Substitutions in a minibinder against Myotis selection and upkeep of intraepithelial T-cells protein 1-like

The target was selection and upkeep of intraepithelial T-cells protein 1-like, from Myotis.

Target sequence: SERTWHQEPERGQCVWRRGVSVKHISVAFTLKPWSLTSFTEQFTVRSSRSLQVVLVGGHTELSCQLSPPQSAEHMQVGWYRDHYQPISVYKKEKKLSGKSTQNYTNHTVLLKDALGEGKMTLRIHNASITDEGKYHCFFKDGDISEEAVVDLKVA

Starting binder sequence: NKIIKKIKKLLDIIAYIKKKDKNSEEAKIFIDFLKDKIIKLAKSLSSRARKKIIKRLKKILAA

The two are predicted to dock like this:
């Protein structure tokens, strides 16, 4: 059978409930609690280094972390290269029998065990000259997304 | 305008990914990130330019 999933319920969790019969007063009193807070929790993304060097055939790790530190386990996260070439993306999925990670390259591994601390690491094995370039990490929490860049040199 | 040039490039990338990976859940995740990046960049543009970009984005996503 095809994948079946429900959008979040809308009624029983987000609106005022009219629990009494008030026939004499008809007032449209919908407060939009989420619309009253134009702020969402802000964060920035920091790479551990702006420049990383690896020898041909070697391995290296590129790391990014949220500032201030906070859990990223609920976020969409990943790495991409210039010009928006995805390397690895991750989002926790209920309907896909657990976690979902797409790795677009054979020689990289996304390390996710520190997402609870807001940290994400891309491990690159057997580096070649074609691995040289700019690597971007991103964290997206609803409408907020931030990123950082690491320049990888292969020597 | 450098901002509009960046947005056009991002729109082309989204269209390319949809054509190549149209059913991939992971591609949808990355496209969603790129969509938000476009919207964020478009906030600095005139209302007319922003509306054109959003219309184009909706067309690409619906295809």
């Amino acid at each position: 059978s095809e994948r079946t999933w429900h959008q979040e319920p809308e009624r029983g969790q987000c609106v005022w409930r009219r629990g009494v019969s008030v026939k004499h007063i008809s007032v449209a009193f919908t407060l939009k609690p989420w619309s009253l807070t134009s702020f969402t929790e802000q964060f920035t993304v920091r790479s551990s280094r702006s420049l990383q060097v690896v020898l041909v055939g070697g391995h290296t790790e590129l790391s990014c972390q949220l500032s201030p530190p906070q859990s990223a386990e609920h976020m969409q996260v990943g790495w991409y290269r210039d010009h928006y070439q995805p390397i690895s993306v991750y989002k926790k999925e209920k309907k896909l029998s657990g976690k979902s990670t797409q790795n677009y390259t054979n020689h990289t591994v996304l390390l996710k065990d520190a997402l609870g601390e807001g940290k994400m690491t891309l491990r690159i094995h057997n580096a070649s000259i074609t691995d040289e370039g700019k690597y971007h990490c991103f964290f997206k929490d609803g409408d907020i997304s931030e990123e950082a860049v690491v320049d990888l040199k292969v020597a | 305008n450098k901002i509009i040039k960046k947005i056009k490039k991002l729109l082309d990338i989204i269209a390319y990914i949809k054509k190549k990976d149209k059913n991939s859940e992971e591609a949808k995740i990355f496209i969603d990130f790129l969509k938000d990046k476009i919207i964020k960049l478009a906030k600095s543009l005139s209302s007319r330019a922003r509306k054109k970009i959003i219309k184009r984005l909706k067309k690409i996503l619906a295809a």

All structures and binding effects described here were predicted by computer, not measured in a laboratory.

When isoleucine 29 to leucine, aspartate 36 to valine and lysine 58 to glutamate were introduced into the starting binder, predicted binding improved greatly. Leu29 kept its packing against target Gln76 and Lys91, reached Val89 and added a backbone hydrogen bond to Gln76. Val36 gave up a salt bridge to target Lys140 but removed a like charge beside Asp143, resting against both and Ser145. Glu58 made no lasting contact. The gain could not be apportioned, and this variant became the reference, the design to beat.

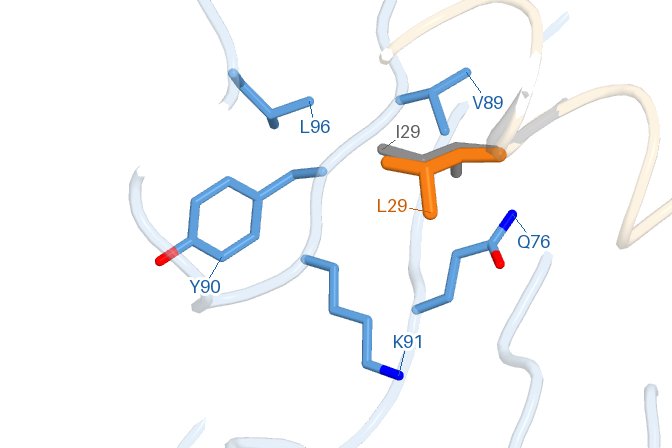
Isoleucine 29 to leucine near target Gln76, Val89 and Lys91, with the old binder laid onto the new pose, the old side chain gray, the new orange and target residues blue. The close-ups each come from a single predicted structure, whose polar contacts are dashed; some don't hold up in repeat predictions, and the text doesn't count them.

All told, the isoleucine 17 to tyrosine variant was predicted to bind more strongly. Isoleucine had made no steady contact, whereas the longer tyrosine lay against target Pro86, probably because aromatic rings stack well on proline. This became the reference.

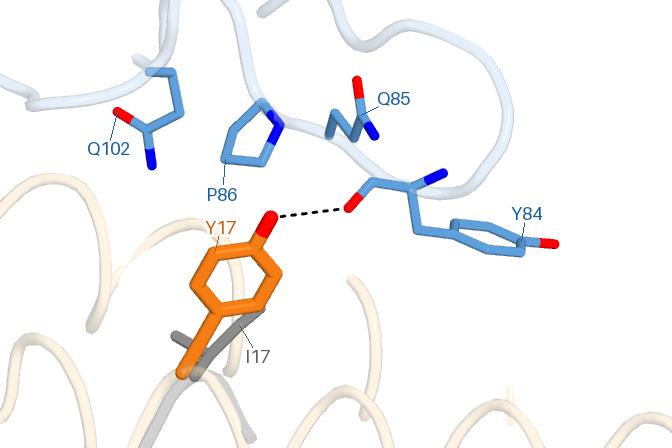
Isoleucine 17 to tyrosine near target Tyr84 and Pro86.

With isoleucine 13 to tyrosine, aspartate 21 to tyrosine, glutamate 26 to glutamine and leucine 34 to tyrosine, predicted binding got much worse. Tyr13, Gln26 and Tyr34 hydrogen-bonded to the target backbone at His83, Lys99 and Tyr84 respectively, while Tyr21 stayed free. However, binder Phe30 lost target Tyr84, suggesting that the added rings crowded the existing packing.

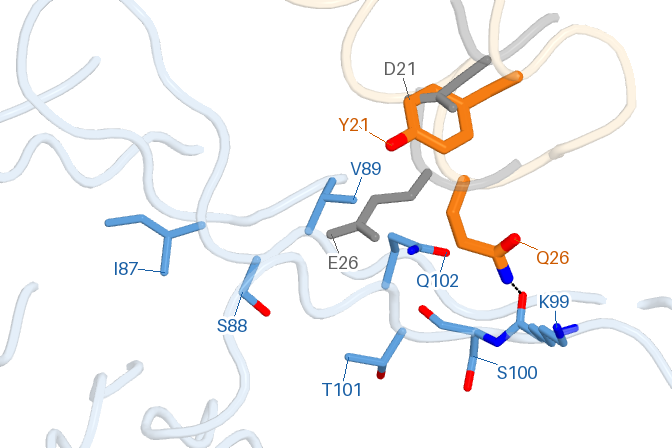
Glutamate 26 to glutamine and aspartate 21 to tyrosine near target Lys99 and Gln102.

The variant combining isoleucine 13 to methionine, aspartate 21 to asparagine, aspartate 32 to phenylalanine and lysine 37 to valine was, as modelled, a far weaker binder. It could not be placed reliably. In the reference, binder Ile13 and Lys37 had touched target Tyr84, and Lys37 had paired with target Glu147, a salt bridge valine cannot make.

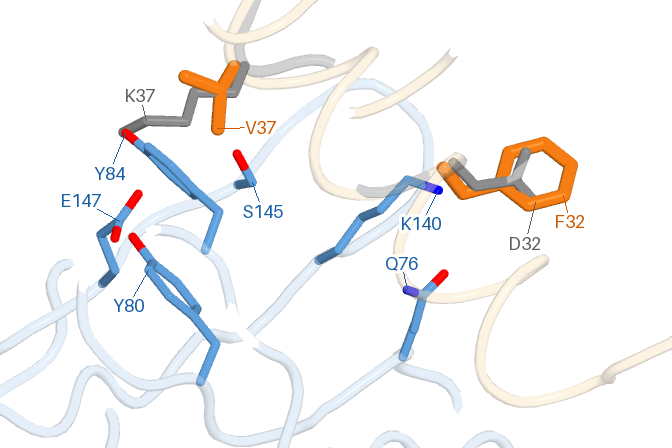
Lysine 37 to valine and aspartate 32 to phenylalanine, laid onto the earlier pose near target Lys140 and Glu147.

Under lysine 59 to arginine, predicted affinity hardly moved. Neither side chain engaged the target from the third helix, and the reference stood.

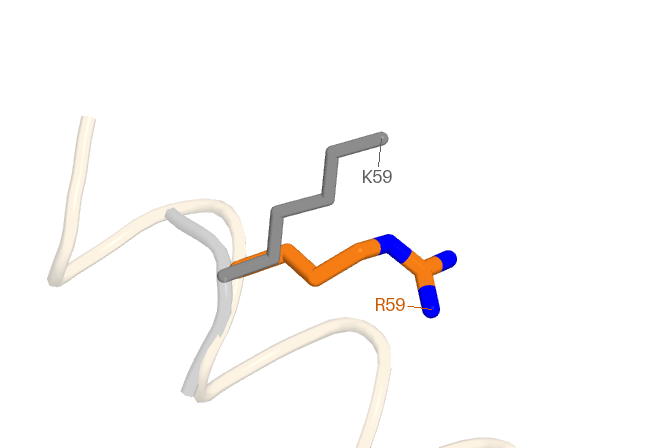
Lysine 59 to arginine, with no target residue close enough to draw.

When lysine 20 to glutamate, aspartate 32 to asparagine and valine 36 to leucine were modelled, the complex was strongly destabilized. Glu20 made no contact, Asn32 grazed target Lys140, and Leu36 kept valine's partners. Binder Lys40 lost its salt bridge to target Glu146. That loss and the charge removed near Lys140 may have contributed, but the contacts explained little.

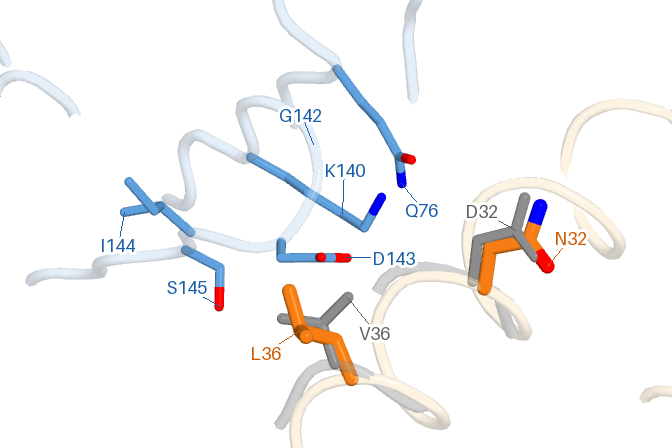
Valine 36 to leucine and aspartate 32 to asparagine near target Lys140 and Asp143.

Once leucine 29 to isoleucine, phenylalanine 33 to leucine and valine 36 to aspartate entered the reference, predicted binding declined sharply. Two were reversions, which removed the backbone hydrogen bond to target Gln76 and put a like charge back beside target Asp143. The smaller Leu33 kept target Tyr80 and Phe138 but no longer reached Ser145.

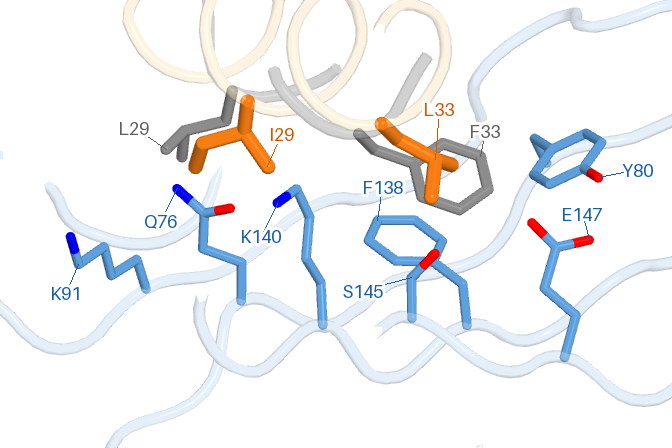
Leucine 29 to isoleucine and phenylalanine 33 to leucine near target Gln76, Tyr80 and Phe138.

Overall, the variant with glutamate 26 to methionine, alanine 49 to glutamate and isoleucine 53 to valine was expected to bind about as well as the reference. Glu26 had only brushed the target, while methionine spread across its Pro86, Ser88, Val89 and Gln102 to Tyr104. Binder Leu29 lost target Tyr90 and binder Phe30 lost Val89, perhaps cancelling the benefit. Positions 49 and 53 lay outside the interface, and nothing was kept.

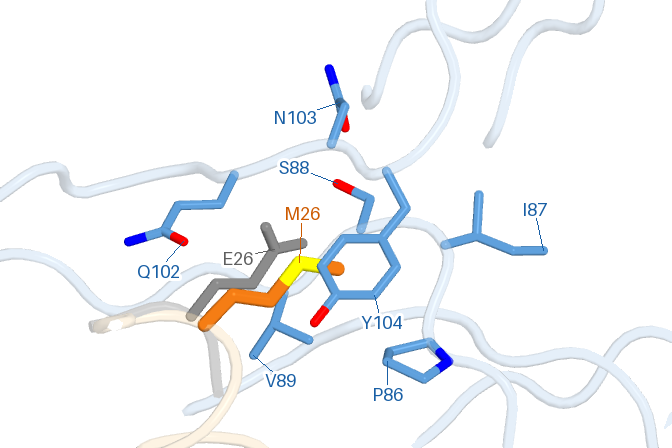
Glutamate 26 to methionine near target Pro86, Val89 and Tyr104.

As for glutamate 25 to aspartate, aspartate 32 to serine, phenylalanine 33 to leucine and leucine 34 to methionine, predicted binding became far worse. The shorter Asp25 lost target Leu96, and Leu33 held only target Phe138. Ser32 still skimmed target Lys140 and Met34 still met Tyr84. The binder shifted, breaking the contact of its Tyr17 with target Pro86 and the hydrogen bond of its Leu29 to Gln76.

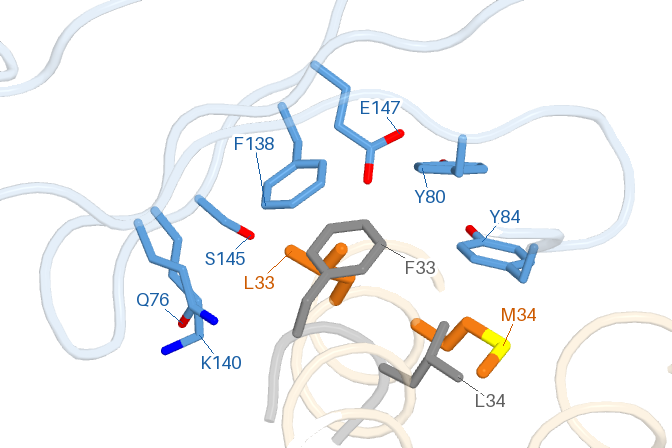
Phenylalanine 33 to leucine and leucine 34 to methionine near target Tyr80, Tyr84 and Phe138.

Modelled with the target, the variant carrying phenylalanine 30 to arginine, phenylalanine 33 to glutamine, leucine 34 to tryptophan and lysine 37 to tyrosine seemed much weaker. No dependable binding position emerged. Both phenylalanines had rested on target Tyr80 and Phe138, an aromatic surface that probably suits polar replacements poorly. The other substitutions added bulk beside target Tyr84.

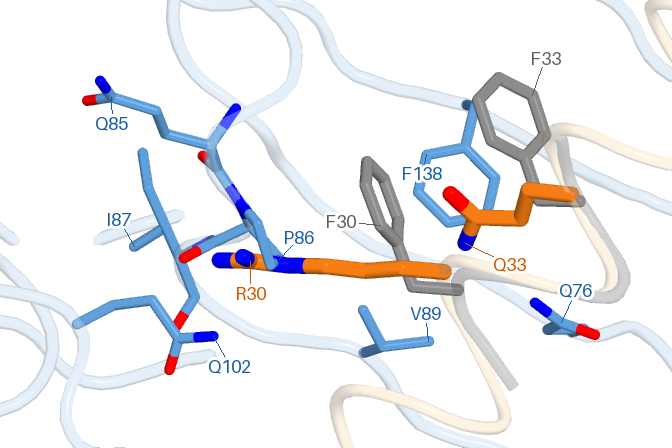
Phenylalanine 30 to arginine and phenylalanine 33 to glutamine, laid onto the earlier pose near target Pro86, Val89 and Phe138.

Under lysine 20 to isoleucine, glutamate 25 to tyrosine, leucine 29 to lysine and aspartate 32 to asparagine, computed affinity fell steeply. The binder's placement was uncertain. Leu29 had nestled against target Val89, Tyr90 and Lys91, so lysine there might have buried a charge beside a like one, though any of the substitutions could have contributed.

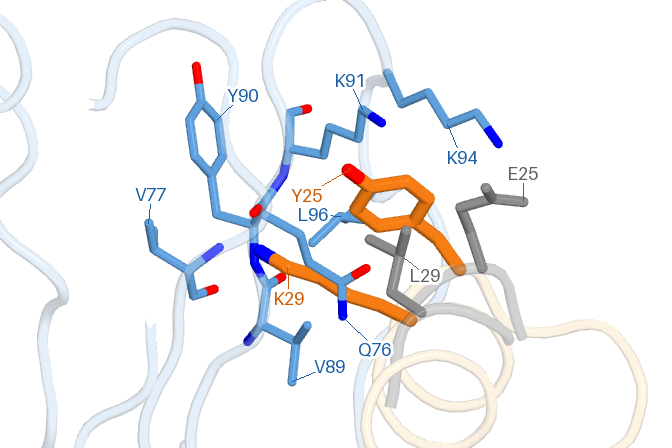
Leucine 29 to lysine and glutamate 25 to tyrosine, laid onto the earlier pose near target Val89, Lys91 and Leu96.

When phenylalanine 30 to glutamine was modelled alone, the complex was severely destabilized. The ring had sat among target Tyr80, Tyr84, Pro86, Val89 and Phe138, and without it no convincing arrangement was found. A smaller, polar amide presumably could not fill this hydrophobic pocket.

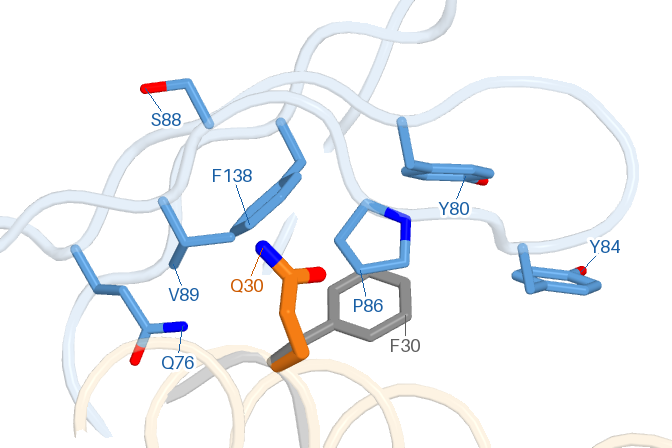
Phenylalanine 30 to glutamine, laid onto the earlier pose near target Tyr80, Tyr84 and Phe138.

When glutamate 25 to valine, glutamate 26 to leucine, leucine 34 to phenylalanine and lysine 37 to arginine were introduced, predicted binding dropped markedly. The old side chains had touched target Leu96, Val89 and Tyr84, but the variant gave no trustworthy complex to compare, leaving the cause unresolved.

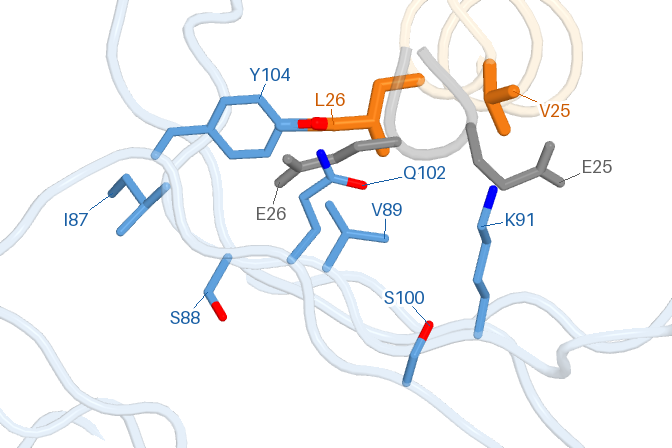
Glutamate 26 to leucine and glutamate 25 to valine near target Val89, Lys91 and Ser100.

On balance, the variant with leucine 10 to arginine, glutamate 25 to aspartate and leucine 34 to isoleucine was predicted to bind far more weakly. Arg10 and Ile34 preserved the leucines' packing on target Tyr84, and Arg10 added a hydrogen bond, but binder Lys37 no longer touched that ring. Asp25 again lost target Leu96. A hydrogen bond seemingly could not make up for disturbed packing.

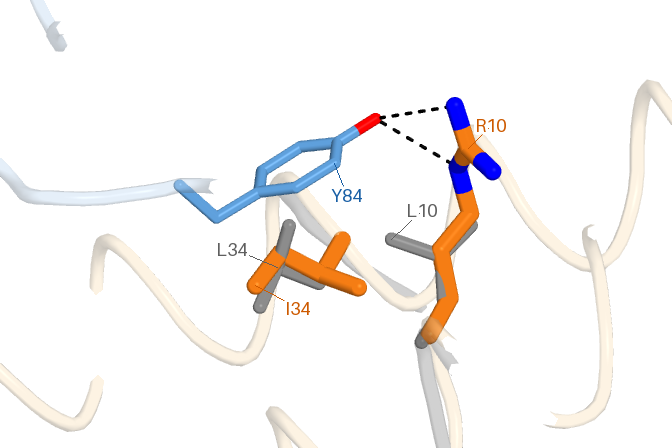
Leucine 10 to arginine and leucine 34 to isoleucine around target Tyr84.

With glutamate 25 to alanine, phenylalanine 30 to glycine and phenylalanine 33 to aspartate, predicted binding worsened greatly. No credible complex was obtained. Glycine would leave the pocket around target Tyr80 and Phe138 empty and loosen the helix, while aspartate would press a charge against those rings.

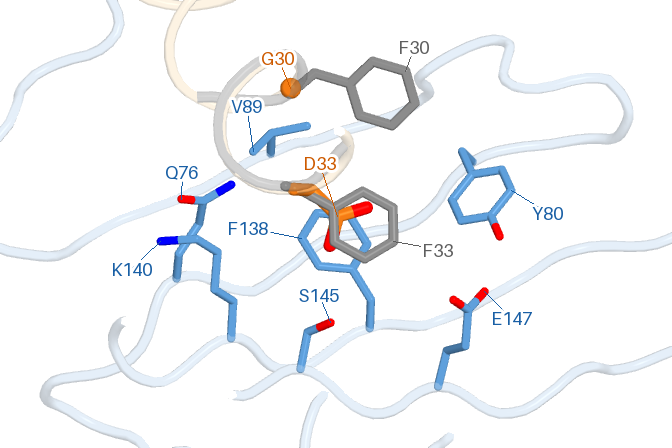
Phenylalanine 30 to glycine and phenylalanine 33 to aspartate, laid onto the earlier pose near target Tyr80 and Phe138.

The variant with lysine 20 to glutamate, aspartate 21 to phenylalanine, lysine 35 to arginine and lysine 59 to arginine appeared, in the model, to be a stronger binder. None of these positions had held the target steadily. Now Phe21 lay along target Lys99, Ser100 and Thr101, Glu20 formed a backbone hydrogen bond to Lys99, and binder Tyr17 and Ser24 joined that loop. Arg35 paired with target Asp143 despite nearby Lys140. Arg59, neutral alone, remained free. The loop contacts plausibly helped, although earlier variants with Glu20 or an aromatic residue 21 had fared badly among other substitutions. This became the reference.

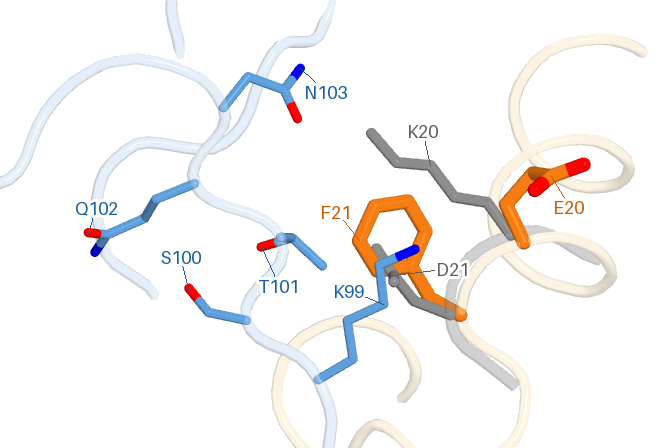
Aspartate 21 to phenylalanine and lysine 20 to glutamate near target Lys99, Ser100 and Thr101.

That variant was the best overall, with a confidently modelled interface and far better predicted binding than the start. It carried Tyr17, Glu20, Phe21, Leu29, Arg35, Val36, Glu58 and Arg59.

Final binder sequence: NKIIKKIKKLLDIIAYYKKEFKNSEEAKLFIDFLRVKIIKLAKSLSSRARKKIIKRLERILAA

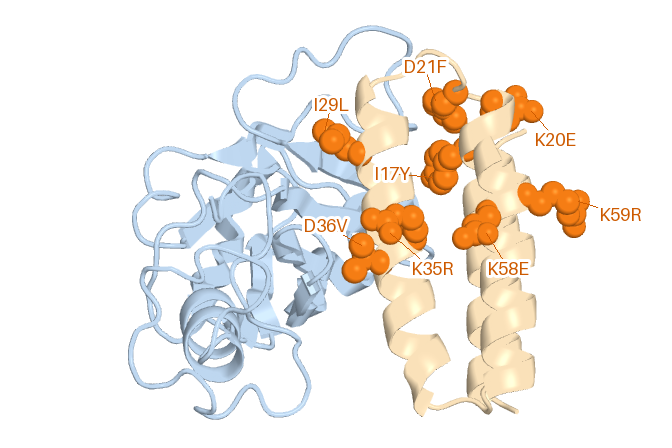
The final complex, with the target pale blue, the binder pale orange and side chains differing from the start as orange spheres.

The predictions favored phenylalanines at binder positions 30 and 33 against the target's aromatic patch around Tyr80 and Phe138, with direct evidence for Phe30. They also favored binder Tyr17 on target Pro86, and aliphatic Leu10, Ile13 and Leu34 around target Tyr84. With credit shared among substitutions, they supported binder Leu29 by target Gln76, Val36 rather than an acid by target Asp143, Arg35 pairing with that aspartate, and Phe21 on the target's Lys99 loop.

The best model retained binder Glu25 against target Leu96, and salt bridges from binder Asp32, Lys37 and Lys40 to target Lys140, Glu147 and Glu146 respectively. Variants with polar or smaller residues at 30 or 33, extra bulk around target Tyr84, or replacements at 25, 32 or 37 were all disfavored, though mostly in combinations. Third-helix substitutions offered no evident predicted benefit.